Fitting a nanobody to a helix of mixed chemistry

A helix that carries small polar groups, hydrocarbon and long charged side chains on one face poses an awkward problem. A binder has to cover the greasy parts while leaving the polar groups with partners, or with access to water. This was the surface presented by the putative Se/S carrier protein-like domain-containing protein from Bacillota, and the binder was a nanobody. None of these designs was made or tested, so every structure and binding effect is a prediction.

Target sequence: MDKYCVMTFKSVSYSIKFEKRMKENGMDVKLIPVPRSISASCGMCGRFECSQRDEIERICGENKIQYEGIYEFMK

Starting nanobody: EVQLQASGGGFVQPGGSLRLSCAASGALSSDGVLGWFRQAPGKEREFVSAILWDDGDTHYYADSVKGRFTISRDNSKNTVYLQMNSLRAEDTATYYCAWGDFDSPSSPFDYWGQGTQVTVSS

Folding the sequences together gives this model.
Amino acid sequence: MDKYCVMTFKSVSYSIKFEKRMKENGMDVKLIPVPRSISASCGMCGRFECSQRDEIERICGENKIQYEGIYEFMK
Amino acid sequence: EVQLQASGGGFVQPGGSLRLSCAASGALSSDGVLGWFRQAPGKEREFVSAILWDDGDTHYYADSVKGRFTISRDNSKNTVYLQMNSLRAEDTATYYCAWGDFDSPSSPFDYWGQGTQVTVSS
């Protein structure tokens, strides 16, 4: 079964920065609503193939994109 | 050095429409974002919509407003619009526009306008 990864952020502005910087670096990411299994609060998080996780985390560090967690989900 | 003026609020019945305007002035960088937020009494401020300043084609919506609200901008006037259709009582709030710069080491939304009141009531 294929998995996908979801990165959560402290605010919507970090999620927007995430998408912009990831697209600039050639990463295939999407913003989705925060899954209810993670939180009931409103917001957006980043969805991506888990195989990209290490590269995405590196880019976050280089671009000062703070995130709260990364979660795995089944497709 | 960015100043924002939100306007266009008012009273409207459920199902009605309003268009909010955010006039922006100052040093608006091409690596920026303008967003709409709202706050109802007793609730935390929540994200509504945003538009990137670099091309005007990239925009974002909170799930609760998708399909009902449309963000757009007029670069000749440095003005962003929020067209709000099919309004519901839960859309009642003070609406704020805010500006952010993606290269800032602080919060992306550093500049906030004064709010404009939207009241949806029968």

Residues are numbered sequentially along each chain, with no antibody numbering scheme. At the start, the binder's framework residues F37 and F47 lay against target V12, and its Y60 against target I16 and L31. Binder D31, D54 and D103 formed salt bridges in the target's K20 and R21 patch, while the binder's CDR3 loop ran along the helix. Each step mutated the best design so far, called the parent.

The first step examined F to L at position 102, in CDR3. Predicted binding was essentially unaffected. Like phenylalanine, leucine rested against target I16, K17 and K20 and kept a backbone hydrogen bond to K17. Lysine has a long hydrocarbon stem, and an aliphatic group apparently covered it as well as a ring did. The parent stayed.

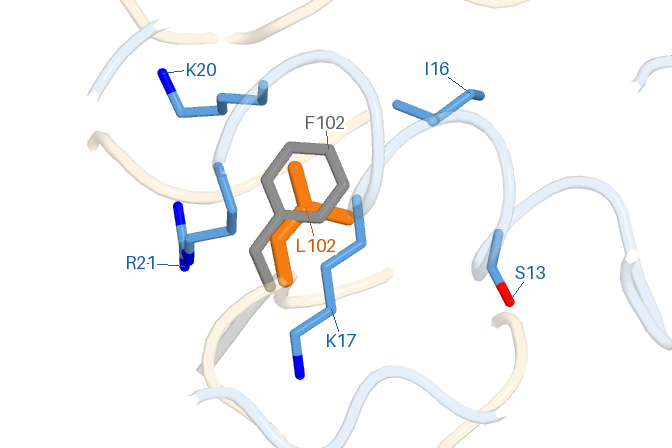
F to L at position 102 beside target I16, K17 and K20, with the old side chain gray, the new one orange and target residues blue. The close-ups each come from a single predicted structure, whose polar contacts are dashed; the text counts only contacts that most of the models share.

With S to G at position 107, also in CDR3, the interface was predicted to bind no differently. Serine had no lasting contact with the target and glycine only grazed target Y14, so little was exchanged. Serine was retained.

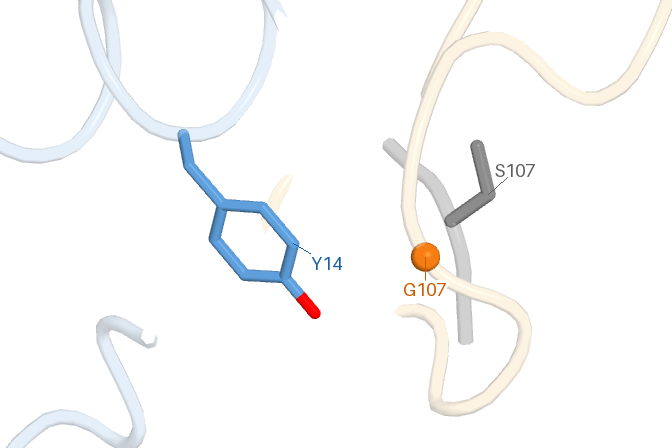
S to G at position 107, near target Y14.

For F to Y at position 102, the predicted change in binding was a large decrease. The phenylalanine contacts with target I16, K17 and K20 gave way to a model with no reliable docking. The added hydroxyl may have lacked room or a partner, and the mutation was dropped.

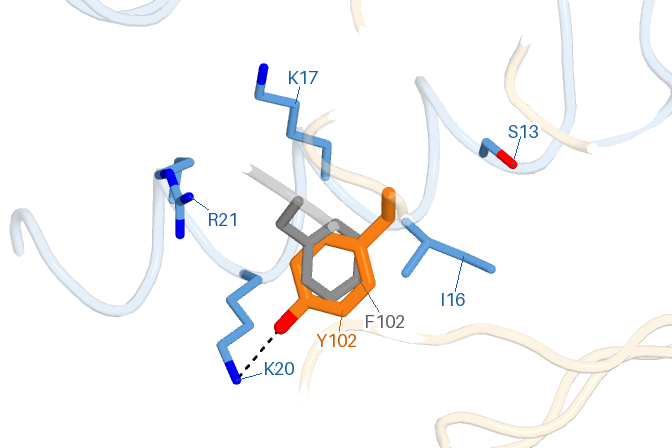
F to Y at position 102, with target I16, K17, K20 and R21.

F to L at position 102 together with D to S at position 103 amounted to a predicted improvement. Binder L102 leaned on target K17 and made backbone hydrogen bonds to K17 and R21. Position 103 gave up its salt bridge to R21 for a faint touch, while binder S104 gained a backbone hydrogen bond to K17. Leucine alone had been neutral, which points to the serine or to the combination. Perhaps releasing an exposed salt bridge let the loop backbone settle against the helix. This pair became the parent.

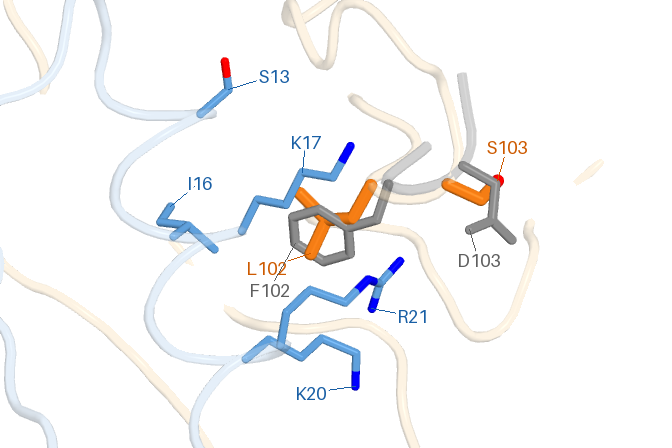
F to L at position 102 and D to S at position 103, with target K17, K20 and R21.

G to D at position 100 gave a binder predicted to be tighter than the parent. This CDR3 glycine had made no steady contact, whereas aspartate hydrogen bonded to target S13, a natural pairing of carboxylate and hydroxyl. Binder V33 also came against target I16, and L102 regained target K20. The aspartate was carried forward.

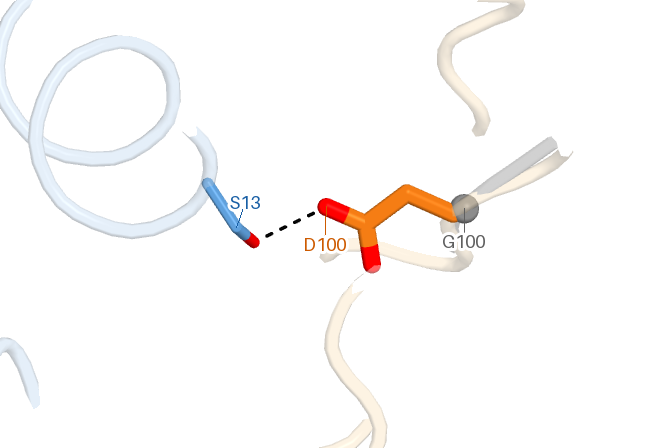
G to D at position 100, with target S13.

The next step examined L to I at position 102. Predicted binding was greatly diminished. Leucine had contacted target K17 and K20, but the isoleucine variant could not be placed with confidence. Isoleucine branches right next to the backbone, which may have disturbed the loop shape behind the hydrogen bond to K17. Leucine stayed.

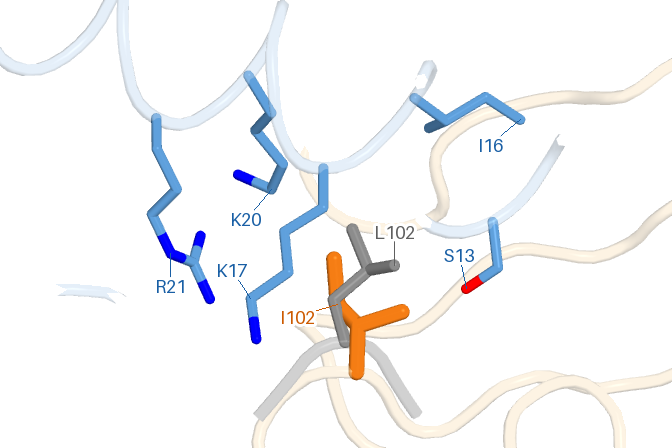
L to I at position 102, laid onto the parent's pose, with target I16, K17 and K20.

With S to G at position 107 on this newer parent, the interface was predicted to bind worse. As before, a serine without steady contacts became a glycine that brushed target Y14. The contacts did not explain the loss, and the mutation was set aside.

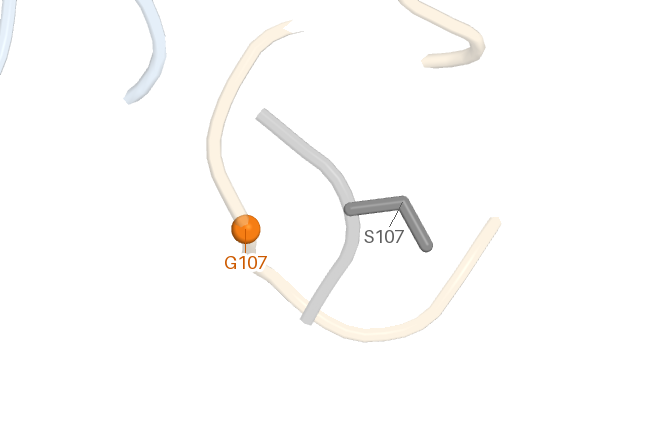
S to G at position 107, with no target residue close enough to be drawn.

For L to I at position 52, in CDR2, the computed change in binding was a decrease. Both side chains lay against target K20, so no lost contact accounted for it. The earlier branch may have fitted less comfortably, and leucine was kept.

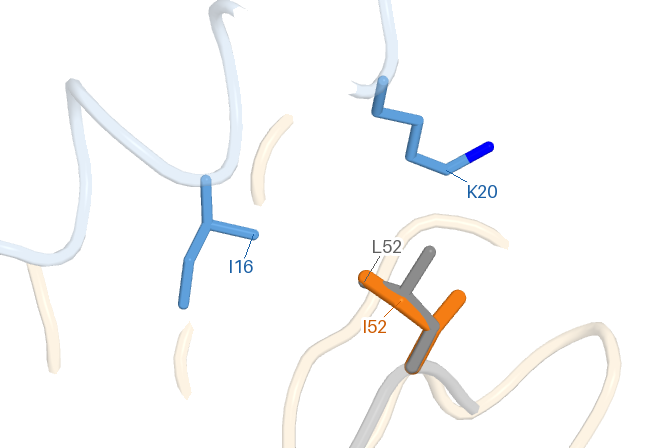
L to I at position 52, with target I16 and K20.

F to N at position 109, in CDR3, was a major predicted setback. The ring had rested on target S13, and with asparagine no dependable complex emerged. A small serine leaves space for a broad ring to approach the helix, and the ring may also have supported the loop. A short polar amide would do neither well, and it was discarded.

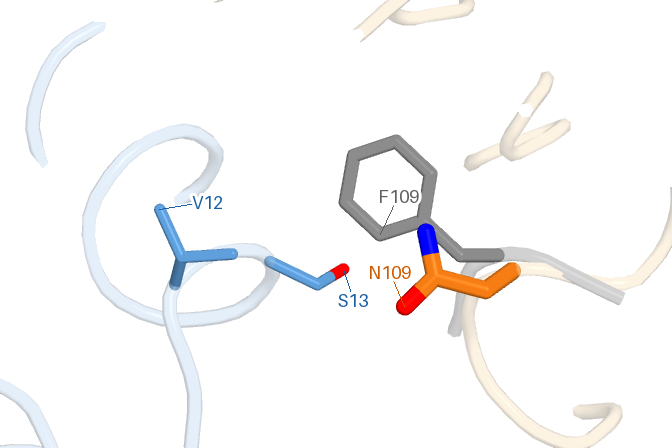
F to N at position 109, laid onto the parent's pose, with target V12 and S13.

L to Y at position 52 with P to D at position 105 gave a binder predicted to be far looser than the parent. Tyrosine extended the contact with target K20 to K17 and hydrogen bonded to R21. In CDR3, position 105 traded proline's contact with target K64 for a hydrogen bond to Q66. But the whole binder shifted, pulling its V33 off target I16 and its F37 off target V12, and switching its D31 from target R21 to K17. The new polar contacts apparently did not repay the lost packing. Neither mutation could be blamed alone, and neither was kept.

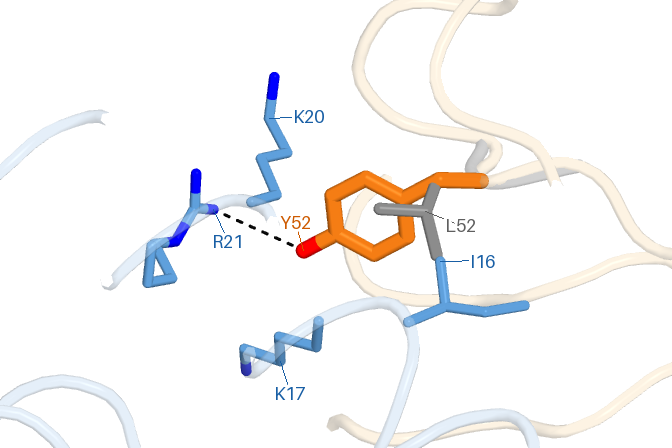
L to Y at position 52, with the old binder laid onto the new pose, beside target K17, K20 and R21.

Another step examined D to E at position 100. Predicted binding was sharply diminished. Glutamate kept the hydrogen bond to target S13 and added target S11, yet the binder slid much as in the previous step, again losing those contacts with target I16 and V12. The charge was the same, so the extra methylene probably pushed the surfaces out of register. Aspartate remained.

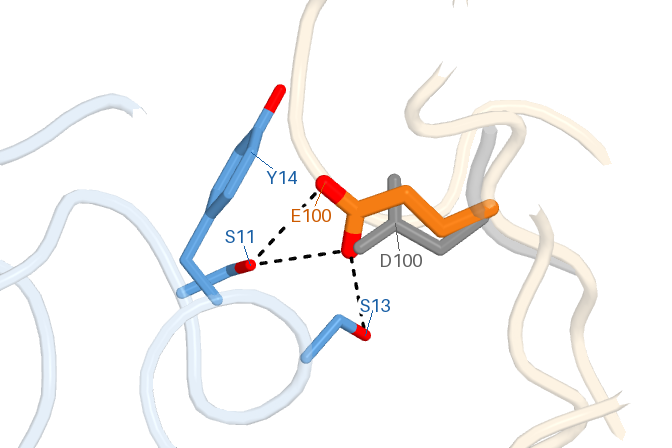
D to E at position 100, with the old binder laid onto the new pose, beside target S11, S13 and Y14.

With L to V at position 102, the interface was predicted to bind far worse. In place of leucine's contacts with target K17 and K20, there was no trustworthy arrangement. Valine shares isoleucine's early branch, strengthening the inference that shape mattered here as well as greasiness. The parent was unchanged.

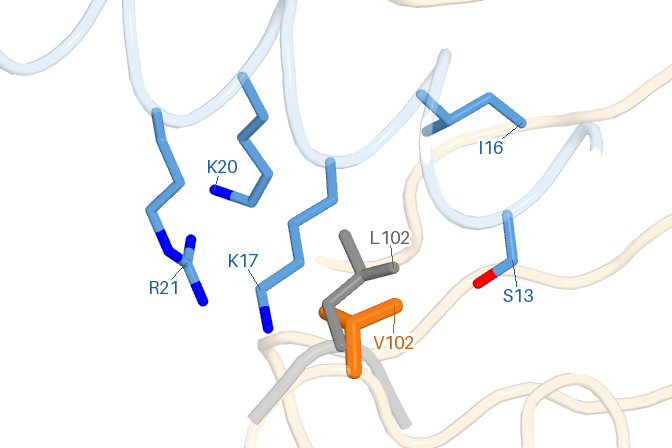
L to V at position 102, laid onto the parent's pose, with target I16, K17 and K20.

For P to E at position 108, in CDR3, the predicted change in binding was an increase. Both residues only skimmed target S13, and the differences lay elsewhere. Binder S107 gained a backbone hydrogen bond to target S11 and contact with Y14, and binder L102 reached target I16, although binder F37 left target V12. Removing proline's ring may have freed the loop to fit more closely. This variant became the parent.

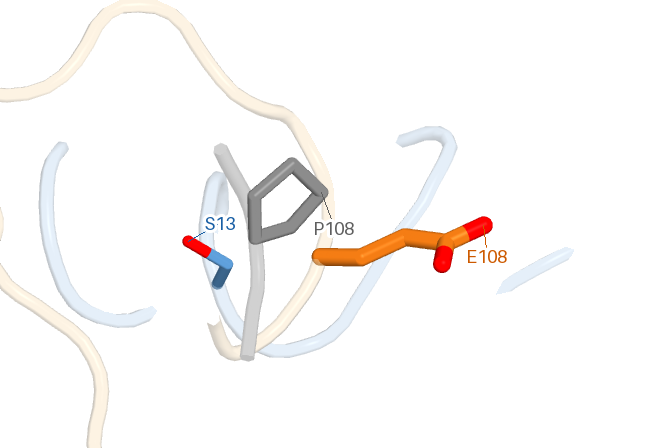
P to E at position 108, with target S13.

L to Q at position 52 was a neutral change in predicted binding. Leucine now only grazed target I16 and K20, while glutamine lay along K20 and hydrogen bonded to it. The backbone of binder residues 107 and 108 bonded to target S13, but the bond to target S11 and L102's contact with target I16 disappeared. Gains and losses seemed to cancel, and leucine stayed.

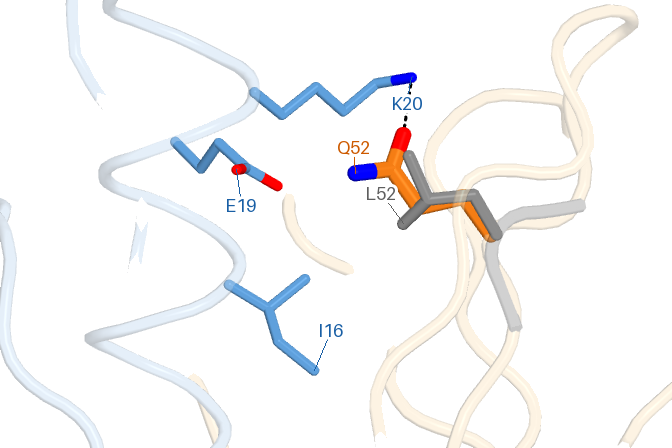
L to Q at position 52, with target I16, E19 and K20.

S to G at position 107, now beside E108, gave a binder predicted to be tighter than the parent. Glycine lost serine's contact with target Y14 but kept the backbone hydrogen bond to target S11, and binder P105 gained contact with target K64. Glycine's flexibility may have paid off only once the neighboring proline was gone and this backbone had a partner. The same mutation had been neutral on one parent and harmful on another, but here it was carried forward.

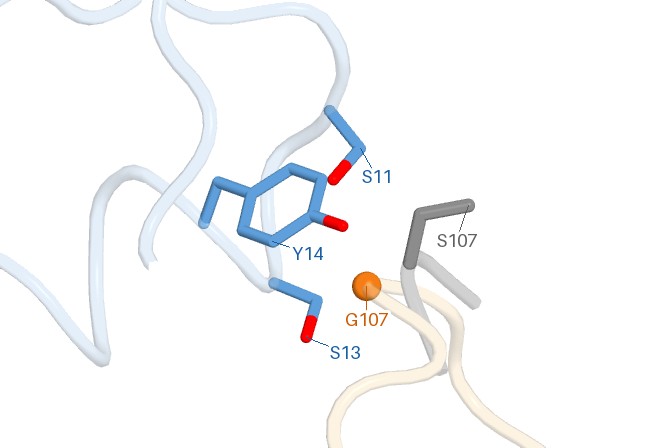
S to G at position 107, with target S11, S13 and Y14.

One more mutation examined was S to D at position 30, in CDR1. Predicted binding was about the same. Both residues barely reached target K20, so the new charge found no salt bridge, and binder P105 lost its contact with target K64. The mutation was not adopted.

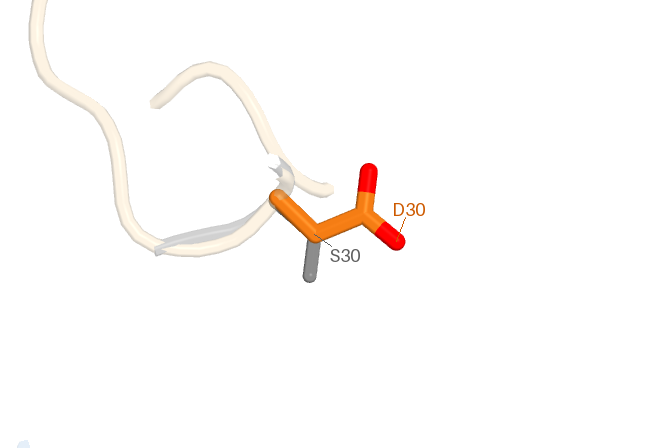
S to D at position 30, with no target residue close enough to be drawn.

The best design overall carried D100, L102, S103, G107 and E108, all in CDR3. It was predicted to bind far better than the start, with a confidently modelled interface.

Final nanobody: EVQLQASGGGFVQPGGSLRLSCAASGALSSDGVLGWFRQAPGKEREFVSAILWDDGDTHYYADSVKGRFTISRDNSKNTVYLQMNSLRAEDTATYYCAWDDLSSPSGEFDYWGQGTQVTVSS

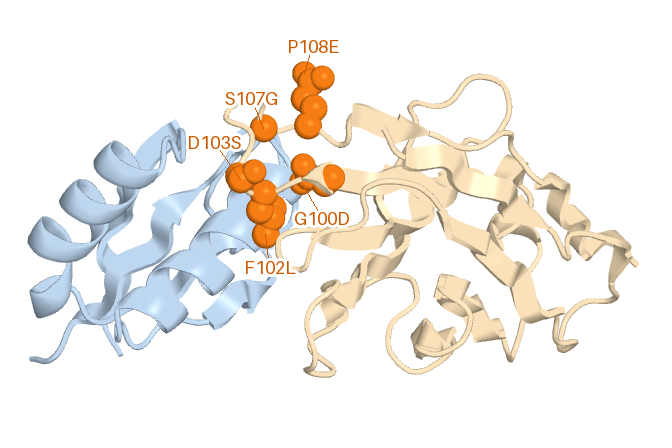
The final complex, with the target pale blue, the binder pale orange and side chains that differ from the start as orange spheres.

The predictions favored a binder that covered the target's hydrophobic residues and laid its CDR3 backbone along the helix. Binder F47 covered target V12 and M44, V33 and Y60 covered I16, and Y60 also hydrogen bonded to E19. Acidic binder residues D31 and D54 paired with target R21 and K20, although D31 sat near the like charge of target E24. These positions were never varied, so their importance rests on the modelled contacts alone.

Within CDR3, the predictions favored a short carboxylate at 100 and a phenylalanine at 109, both facing target S13, and leucine at 102, accompanied by serine at 103, against target K17 and K20. Glutamate in place of proline at 108, followed by glycine at 107, suited a loop whose backbone bonded to target S11, Y14 and K17. They disfavored tyrosine or early-branching side chains at 102, isoleucine at 52, a longer acid at 100 and a small amide at 109, as well as extra hydrogen bonds that came with shifting the binder off the target's hydrophobic patch.